# Reading a nanobody interface on adenine phosphoribosyltransferase

One lysine stands out at this site on adenine phosphoribosyltransferase from Mycolicibacterium vanbaalenii. Sitting in a strand, it offers a nanobody backbone to pair with, a carbon chain to lean against and a positive charge.

Target sequence: MTDIADVIRSLMREVPDFPEPGVHFKDLTPVLADARGLAEVSKAIADAARGADLVAGVDARGFLLGGAVAVTLGIGVLAVRKGGKLPPPVIGATYTLEYGTATLEVPAEGIELAGRSVVVIDDVLATGGTLAATHQLLTRAGANVTGAVVMMELAALGGRAALEPLEVTSLYTA

Starting nanobody: EVQLVESGGGLVQPGGSLRLSCAASGFTVGAATTGWFRQAPGQEREFVAAIRSSSGRTDYSDSAEGRFTISRDNAKNTVYLQMNSLKPEDTGVYFCARIYVDEDNLLYEVWGQGTQVTVSS

Predicted complex (target, then binder):
Amino acid sequence: MTDIADVIRSLMREVPDFPEPGVHFKDLTPVLADARGLAEVSKAIADAARGADLVAGVDARGFLLGGAVAVTLGIGVLAVRKGGKLPPPVIGATYTLEYGTATLEVPAEGIELAGRSVVVIDDVLATGGTLAATHQLLTRAGANVTGAVVMMELAALGGRAALEPLEVTSLYTA
Amino acid sequence: EVQLVESGGGLVQPGGSLRLSCAASGFTVGAATTGWFRQAPGQEREFVAAIRSSSGRTDYSDSAEGRFTISRDNAKNTVYLQMNSLKPEDTGVYFCARIYVDEDNLLYEVWGQGTQVTVSS
């Protein structure tokens, strides 16, 4: 029995000196590319998301996880897109990064969100900006956001506290 | 080019105090979240404390809260960890790190080489 955090840790890759000397890039994509890794992570996330009737997968790697989890749960997946990628009308939210701002959007029509029970899925919880913006968008669309599930949480960045009272489940806390 | 250099470690008796320093080059400490982590022999590296770039908000592990204080001096481009009431279980190599994500939620880290803290009688 291998703990899911150990599975993630063993499959993820660290790339030294990228994009410049002294910087380490942490790459989670090998977890998704491994058949067992994807299956185990998807099952663990689905267990934490039980009861939702829609998955919201955050651009871009949340699409991959969200799709796999949605199929595992037998429900649909909504793509939460970076700003400017969807035809209007959209519901958008802007959030602050350490080095700028970013925008996320969902369709304002064409997909019924009002009254849906939605779980938000992404690969990494850092400062919480992405998940907070997603929560805000979905709430404005009338959805009941039941929680967020991430593969990896970075405790040092305080995202979990920034998201209260939204329930957050993390498979691996670094 | 981008570097973090820790200093201030040493041998101290239980109940003692140490102040660790983390000098940054290649970026401004106020522009990024900086944290302290520690690693005891045979153990995984664990979170100790962090100070957030924009707000200056601080966060601590359960074991550090109440005893350790993280701070920063933007003029010296340096982050500090004041460690009080030290215990033998605080023994380990202390690393500072800059941890950040870009707009695509891609994760980047910069780590120092570490400074040894030993708490023993």
């Amino acid at each position: 029995m291998t703990d899911i955090a150990d599975v993630i840790r063993s499959l993820m890759r660290e790339v030294p000196d990228f994009p410049e000397p002294g910087v380490h890039f942490k790459d989670l994509t090998p977890v998704l590319a491994d058949a067992r890794g994807l299956a185990e992570v998807s099952k663990a996330i689905a267990d934490a998301a039980r009861g939702a009737d829609l998955v919201a997968g955050v651009d871009a790697r949340g699409f991959l996880l969200g799709g796999a989890v949605a199929v595992t749960l037998g429900i649909g997946v909504l793509a939460v897109r970076k700003g400017g990628k969807l035809p209007p009308p959209v519901i958008g939210a802007t959030y602050t990064l350490e080095y700028g701002t970013a925008t996320l959007e969902v369709p304002a029509e064409g997909i019924e969100l009002a009254g849906r029970s939605v779980v938000v899925i992404d690969d990494v919880l850092a400062t919480g900006g992405t998940l907070a913006a997603t929560h805000q968008l979905l709430t404005r669309a009338g959805a009941n956001v039941t929680g967020a599930v991430v593969m990896m949480e970075l405790a040092a960045l305080g995202g979990r506290a920034a998201l209260e009272p939204l329930e957050v489940t993390s498979l691996y806390t670094a | 080019e981008v570097q973090l250099v820790e200093s201030g470690g040493g041998l101290v008796q239980p109940g003692g105090s140490l102040r660790l320093s983390c000098a940054a080059s290649g970026f401004t400490v106020g522009a990024a979240t900086t944290g302290w982590f520690r690693q005891a022999p045979g153990q995984e590296r664990e979170f100790v404390a962090a100070i957030r770039s924009s707000s200056g908000r601080t966060d601590y592990s359960d074991s550090a809260e109440g005893r350790f204080t993280i701070s920063r001096d933007n003029a010296k481009n340096t982050v500090y960890l004041q460690m009080n009431s030290l215990k033998p279980e605080d023994t380990g190599v202390y690393f500072c790190a800059r941890i950040y994500v870009d707009e695509d939620n891609l994760l980047y880290e910069v780590w120092g080489q570490g400074t040894q803290v030993t708490v023993s009688s």

Numbering is sequential along each chain, with no antibody scheme. The lysine is target K26, and the nanobody's CDR3 runs alongside it, while framework residues F37 and F47 cover target A156 on a helix. All structures and binding outcomes here are computed, so however plausible, they remain unmeasured predictions.

## 1. A31S + S53P + E103R + Y108L

As long as these mutations are included together, the binder is predicted to track the starting design closely. In CDR3, L108 covers target P19, V23 and F25 as tyrosine does, suggesting that this patch mainly needs hydrophobic bulk. Binder P53 and R103 settle against target E98 and Y99 respectively, but other CDR3 contacts drop out. The start stays the best design so far.

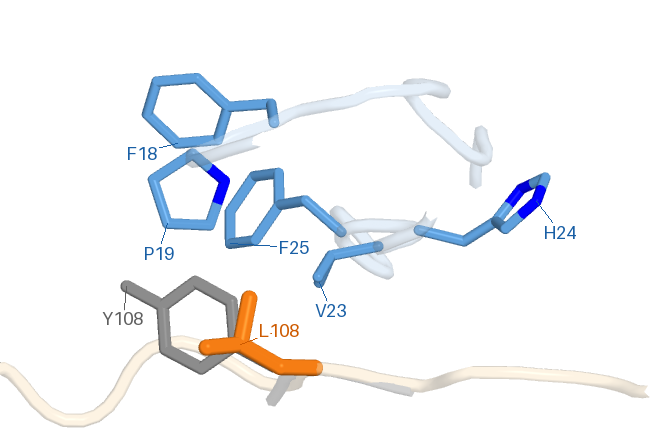
Y108L, with the old side chain in gray, the new in orange, and target F18, P19, V23, H24 and F25 in blue. Only one of the repeated predictions is pictured each time, with dashes for its possible hydrogen bonds; the text goes by what most predictions agree on, which may be fewer bonds.

## 2. A31T + V110L

It seems from the prediction that this variant binds slightly less strongly than the start. T31 in CDR1 gains a hydrogen bond to target E98, but binder T33 loses its backbone bond to that residue. In CDR3, the longer L110 meets target G22 instead of V23. Either mutation could be responsible, and neither is kept.

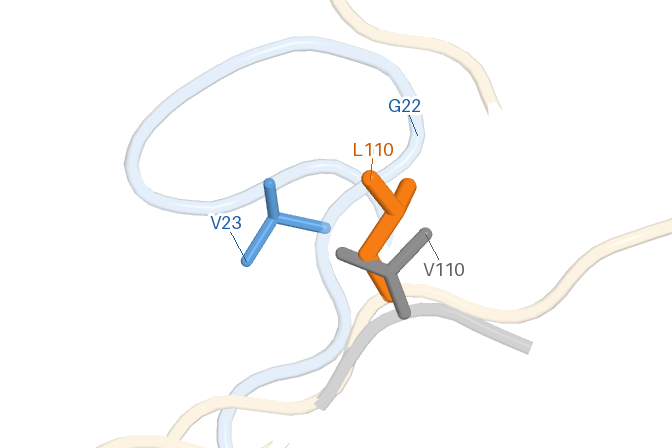
V110L beside target G22 and V23.

## 3. L106T

A note on L106T: it leaves predicted affinity about as is. Leucine at this CDR3 position touches target F25 and R61, whereas threonine keeps only F25. A large hydrophobic side chain therefore looks optional here. The start remains in place.

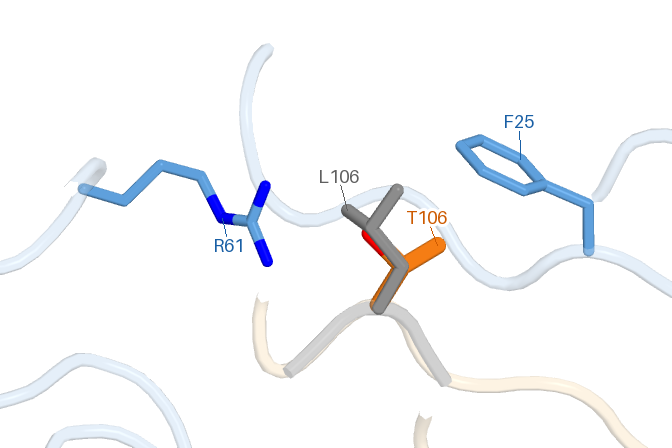
L106T with target F25 and R61.

## 4. I99F

With I99F included, the binder is expected to underperform the start. Both side chains reach from CDR3 to target L157, but with phenylalanine, binder F37 leaves target A156 and binder E44 loses its salt bridge to target R9. The rigid ring may be nudging the nanobody out of position, and it is dropped.

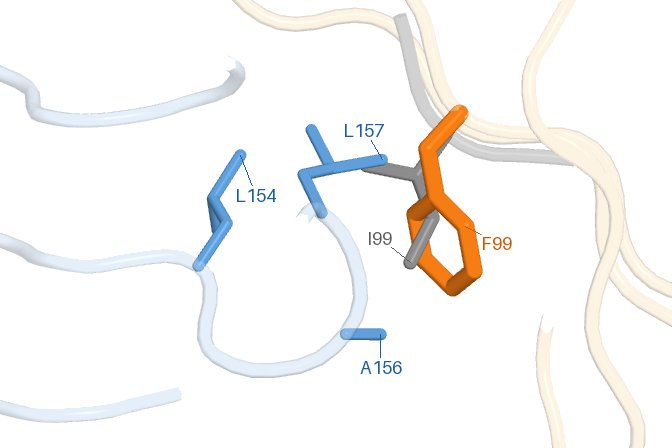
I99F near target L154, A156 and L157.

## 5. L107V

The L107V variant appears, as modelled, to bind more strongly than the start. This CDR3 residue keeps its backbone hydrogen bond to target K26 and its contacts with K26 and L154, and now also meets target V124. Valine is compact and favors extended backbones, which plausibly suits a segment paired with a strand. This becomes the best design so far.

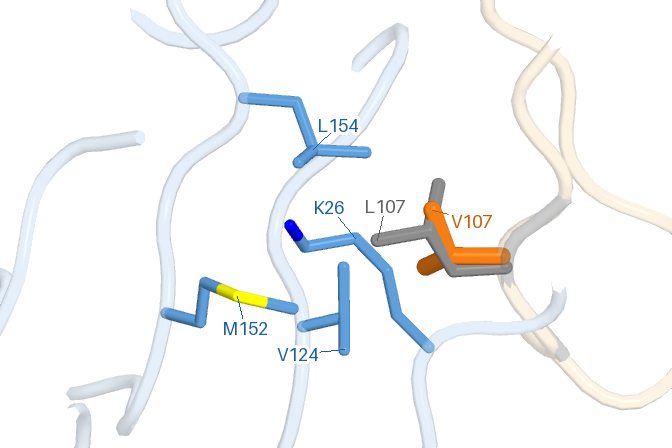
L107V among target K26, V124, M152 and L154.

## 6. A31S + T33A + L106G + V107A

As for this combination, it sharply weakens predicted affinity relative to the best design so far. Binder G106 all but lets go of target F25 and R61. A107 keeps its backbone bond but loses packing against target K26 and V124, and A33 in CDR1 only grazes target L157. Stripping away so much side chain probably leaves gaps, though no single mutation is isolated. None is kept.

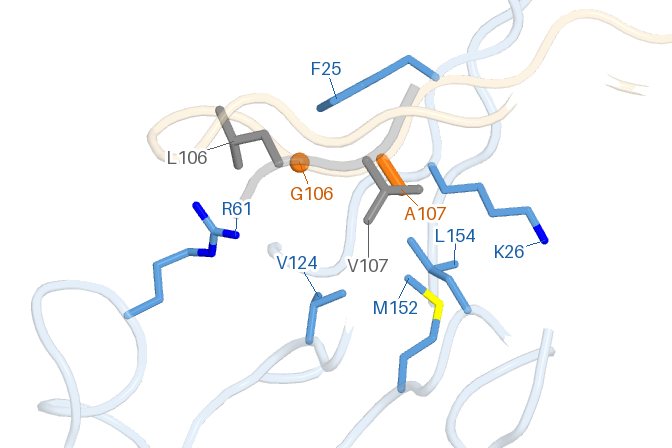
V107A and L106G with target F25, K26, R61, V124 and L154.

## 7. V29F + A31S + L106G + V107L

As long as it carries this set, the binder is predicted to fall far behind the best design so far. CDR1 gains contacts, F29 with target P19 and V23 and the S31 backbone with target Y99. However, L107 gives up target V124, and G106 again scarcely reaches target F25 or R61. Glycine, flexible and without a side chain, features in both large losses, making it a reasonable suspect. The set is discarded.

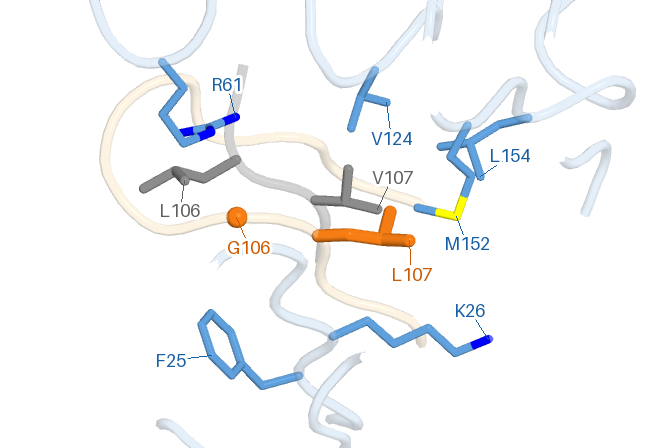
V107L and L106G with target F25, K26, R61, V124 and L154.

## 8. R98H

The R98H variant seems, by computation, to bind less strongly than the best design so far. Binder R98, at the base of CDR3, hydrogen-bonds to target Y99 in the starting design, but in this background neither it nor histidine holds a lasting target contact. The contacts do not explain the loss. Arginine stays.

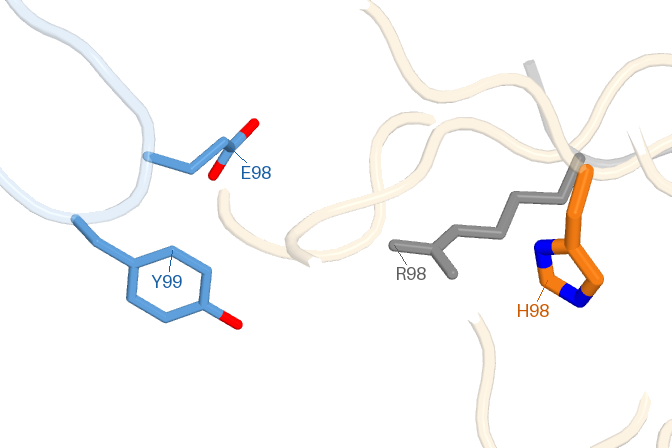
Binder R98H near target E98 and Y99.

## 9. A31S + I99V + L106N + Y108L

Regarding this group, predicted affinity stays about level with the best design so far. Binder V99 still touches target L157, L108 covers the same hydrophobic patch as tyrosine, and S31 only brushes target E98. N106 keeps target F25 and replaces packing against target R61 with a hydrogen bond. These look like tolerable exchanges, but the variant is not carried forward.

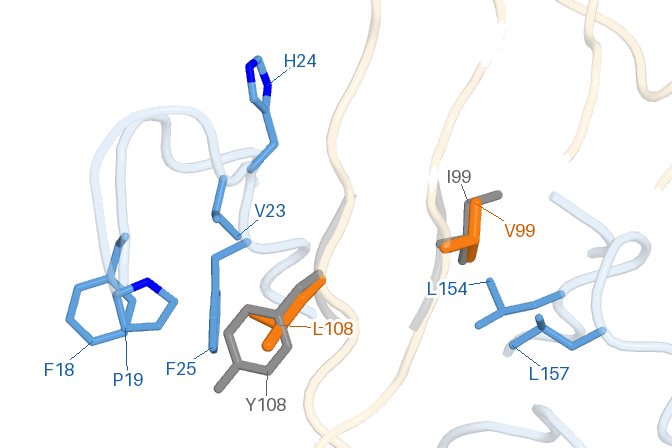
Y108L and I99V with target P19, V23, F25, L154 and L157.

## 10. S54R

With S54R in place, the binder is expected to stay close to the best design so far. Serine here in CDR2 makes no lasting contact, while arginine reaches far enough to hydrogen-bond with the backbone of target L97. Binder N105 meanwhile loses its bond to target D122 and its packing against V124, perhaps cancelling the gain. The design is left unchanged.

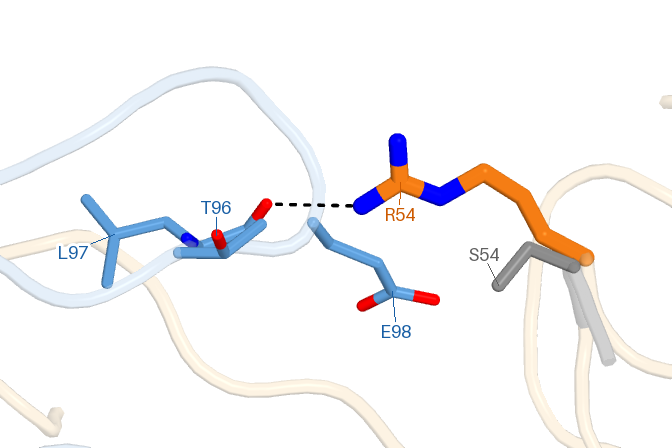
S54R beside target T96, L97 and E98.

## 11. A31S

It seems that the A31S variant binds slightly more strongly in the model than the best design so far. Alanine has no stable target contact and serine only skims target Y99, so the benefit may be indirect: binder T33 and F37 both come to rest against target A156. A31S is kept alongside L107V.

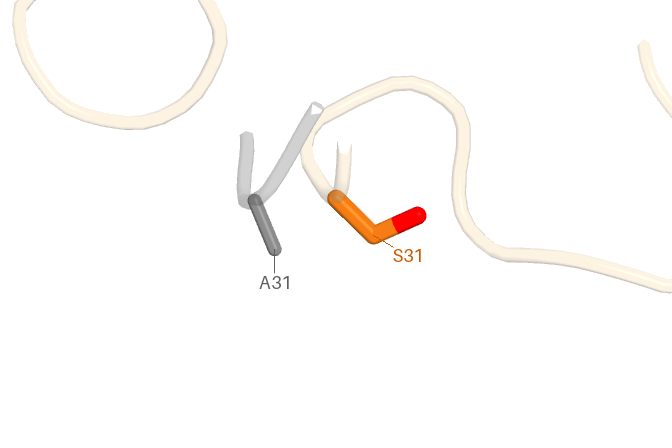
A31S, with no target residue close enough to be drawn.

## 12. R52Q + S54R + I99V + Y100R

A note on this set: it improves predicted affinity over the best design so far. In CDR3, Y100R trades contact with target Y99 for a salt bridge to target E98, while V99 stays against target L157. In CDR2, Q52 hydrogen-bonds to the target backbone at A156 rather than L157, and also leans on L157. The previously disengaged position 54 now bonds to the backbone of target L97 and touches E98.

Positive charge near that glutamate is an attractive explanation, but S54R alone made little difference earlier and the credit belongs to the group. All four are carried forward.

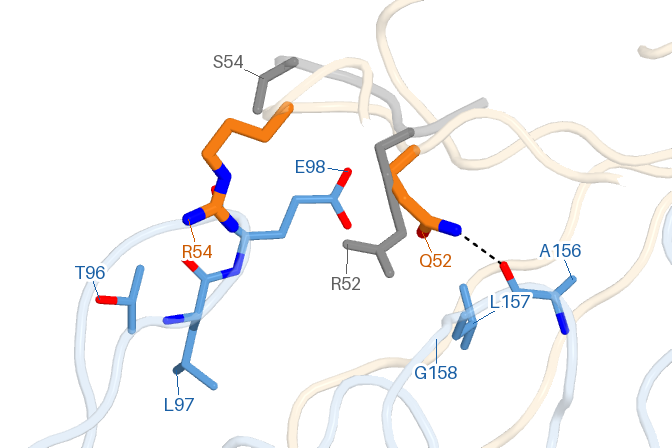
R52Q and S54R with target L97, E98, A156 and L157.

## 13. E103R + L106N

As long as both mutations are included, the binder is predicted to slightly outbind the best design so far. In CDR3, R103 only grazes target L97, which the glutamate rests against, and N106 retains leucine's contact with target F25. Neighboring binder N105 gains a hydrogen bond to target D123, which may account for the small improvement. Both are kept.

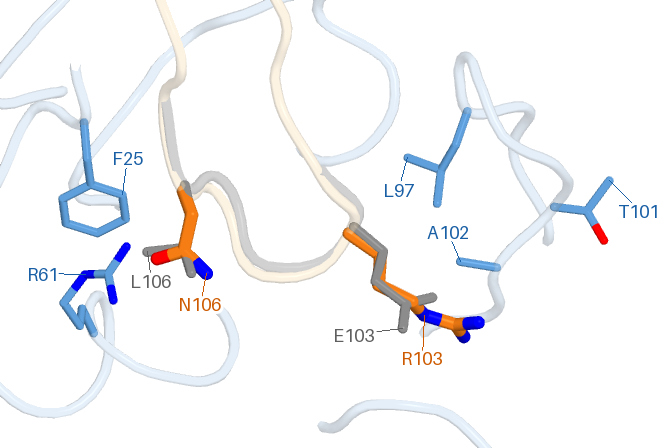
E103R and L106N with target F25, R61, L97 and A102.

## 14. R98M + Y108W + E109R + V110Y

This variant appears, in the prediction, to bind far less strongly than the best design so far. E109R replaces a salt bridge to target K26 with a positive charge beside that lysine. Binder W108 loses target F18 and M98 holds no contact, although Y110 gains a hydrogen bond to target E20. Repulsion is a likely contributor, but replacing binder R98 was also costly in variant 8. All four are dropped.

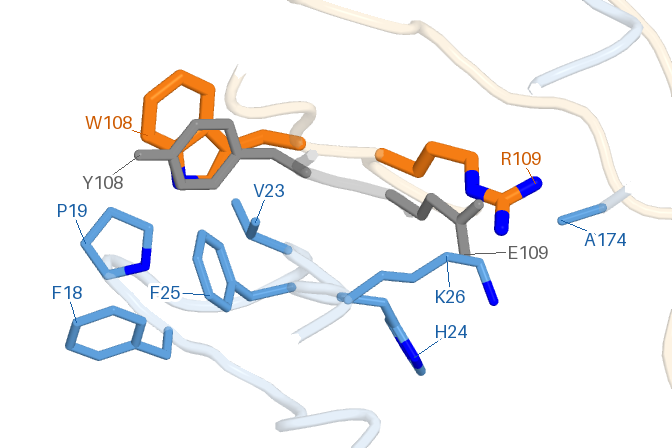
E109R and Y108W with target F18, P19, V23, H24, F25 and K26.

## 15. V99F

As for V99F, it weakens predicted affinity against the best design so far. The ring adds target A156 to valine's contact with L157, yet binder E1 and V2 lose their hold on target P21. As in variant 4, extra bulk here seems to disturb contacts elsewhere. Valine stays.

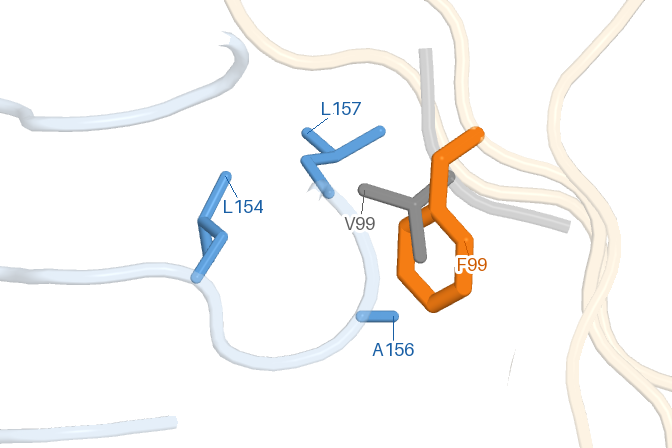
V99F near target L154, A156 and L157.

## What the predictions favor

The best design overall is variant 13, predicted to bind far better than the start. It carries A31S + R52Q + S54R + I99V + Y100R + E103R + L106N + L107V.

Final sequence: EVQLVESGGGLVQPGGSLRLSCAASGFTVGSATTGWFRQAPGQEREFVAAIQSRSGRTDYSDSAEGRFTISRDNAKNTVYLQMNSLKPEDTGVYFCARVRVDRDNNVYEVWGQGTQVTVSS

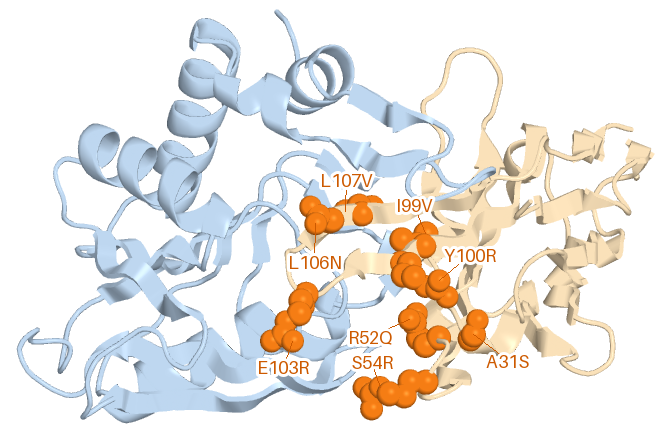
The whole final complex, with the target in pale blue, the binder in pale orange and side chains that differ from the start as orange spheres.

The predictions favor a CDR3 that pairs with the target strand from H24 to K26, using compact valine at 107, a sizeable hydrophobic residue at 108 and glutamate at 109 opposite the lysine. Binder D104 and N105 supply polar contacts to target R61, K82, D122 and D123, while framework F37 and F47 cover target A156, though none of these binder residues is varied.

Near target L157, the models prefer valine or isoleucine at binder position 99. They also favor Q52, R54 and R100 as part of a group and, slightly, serine at 31. Position 106 accepts leucine, threonine or asparagine, all of which reach target F25.

The predictions argue against phenylalanine at binder position 99 and histidine in place of R98. On the less direct evidence of combined mutations, they also disfavor glycine at 106 and a positive charge at 109 facing target K26.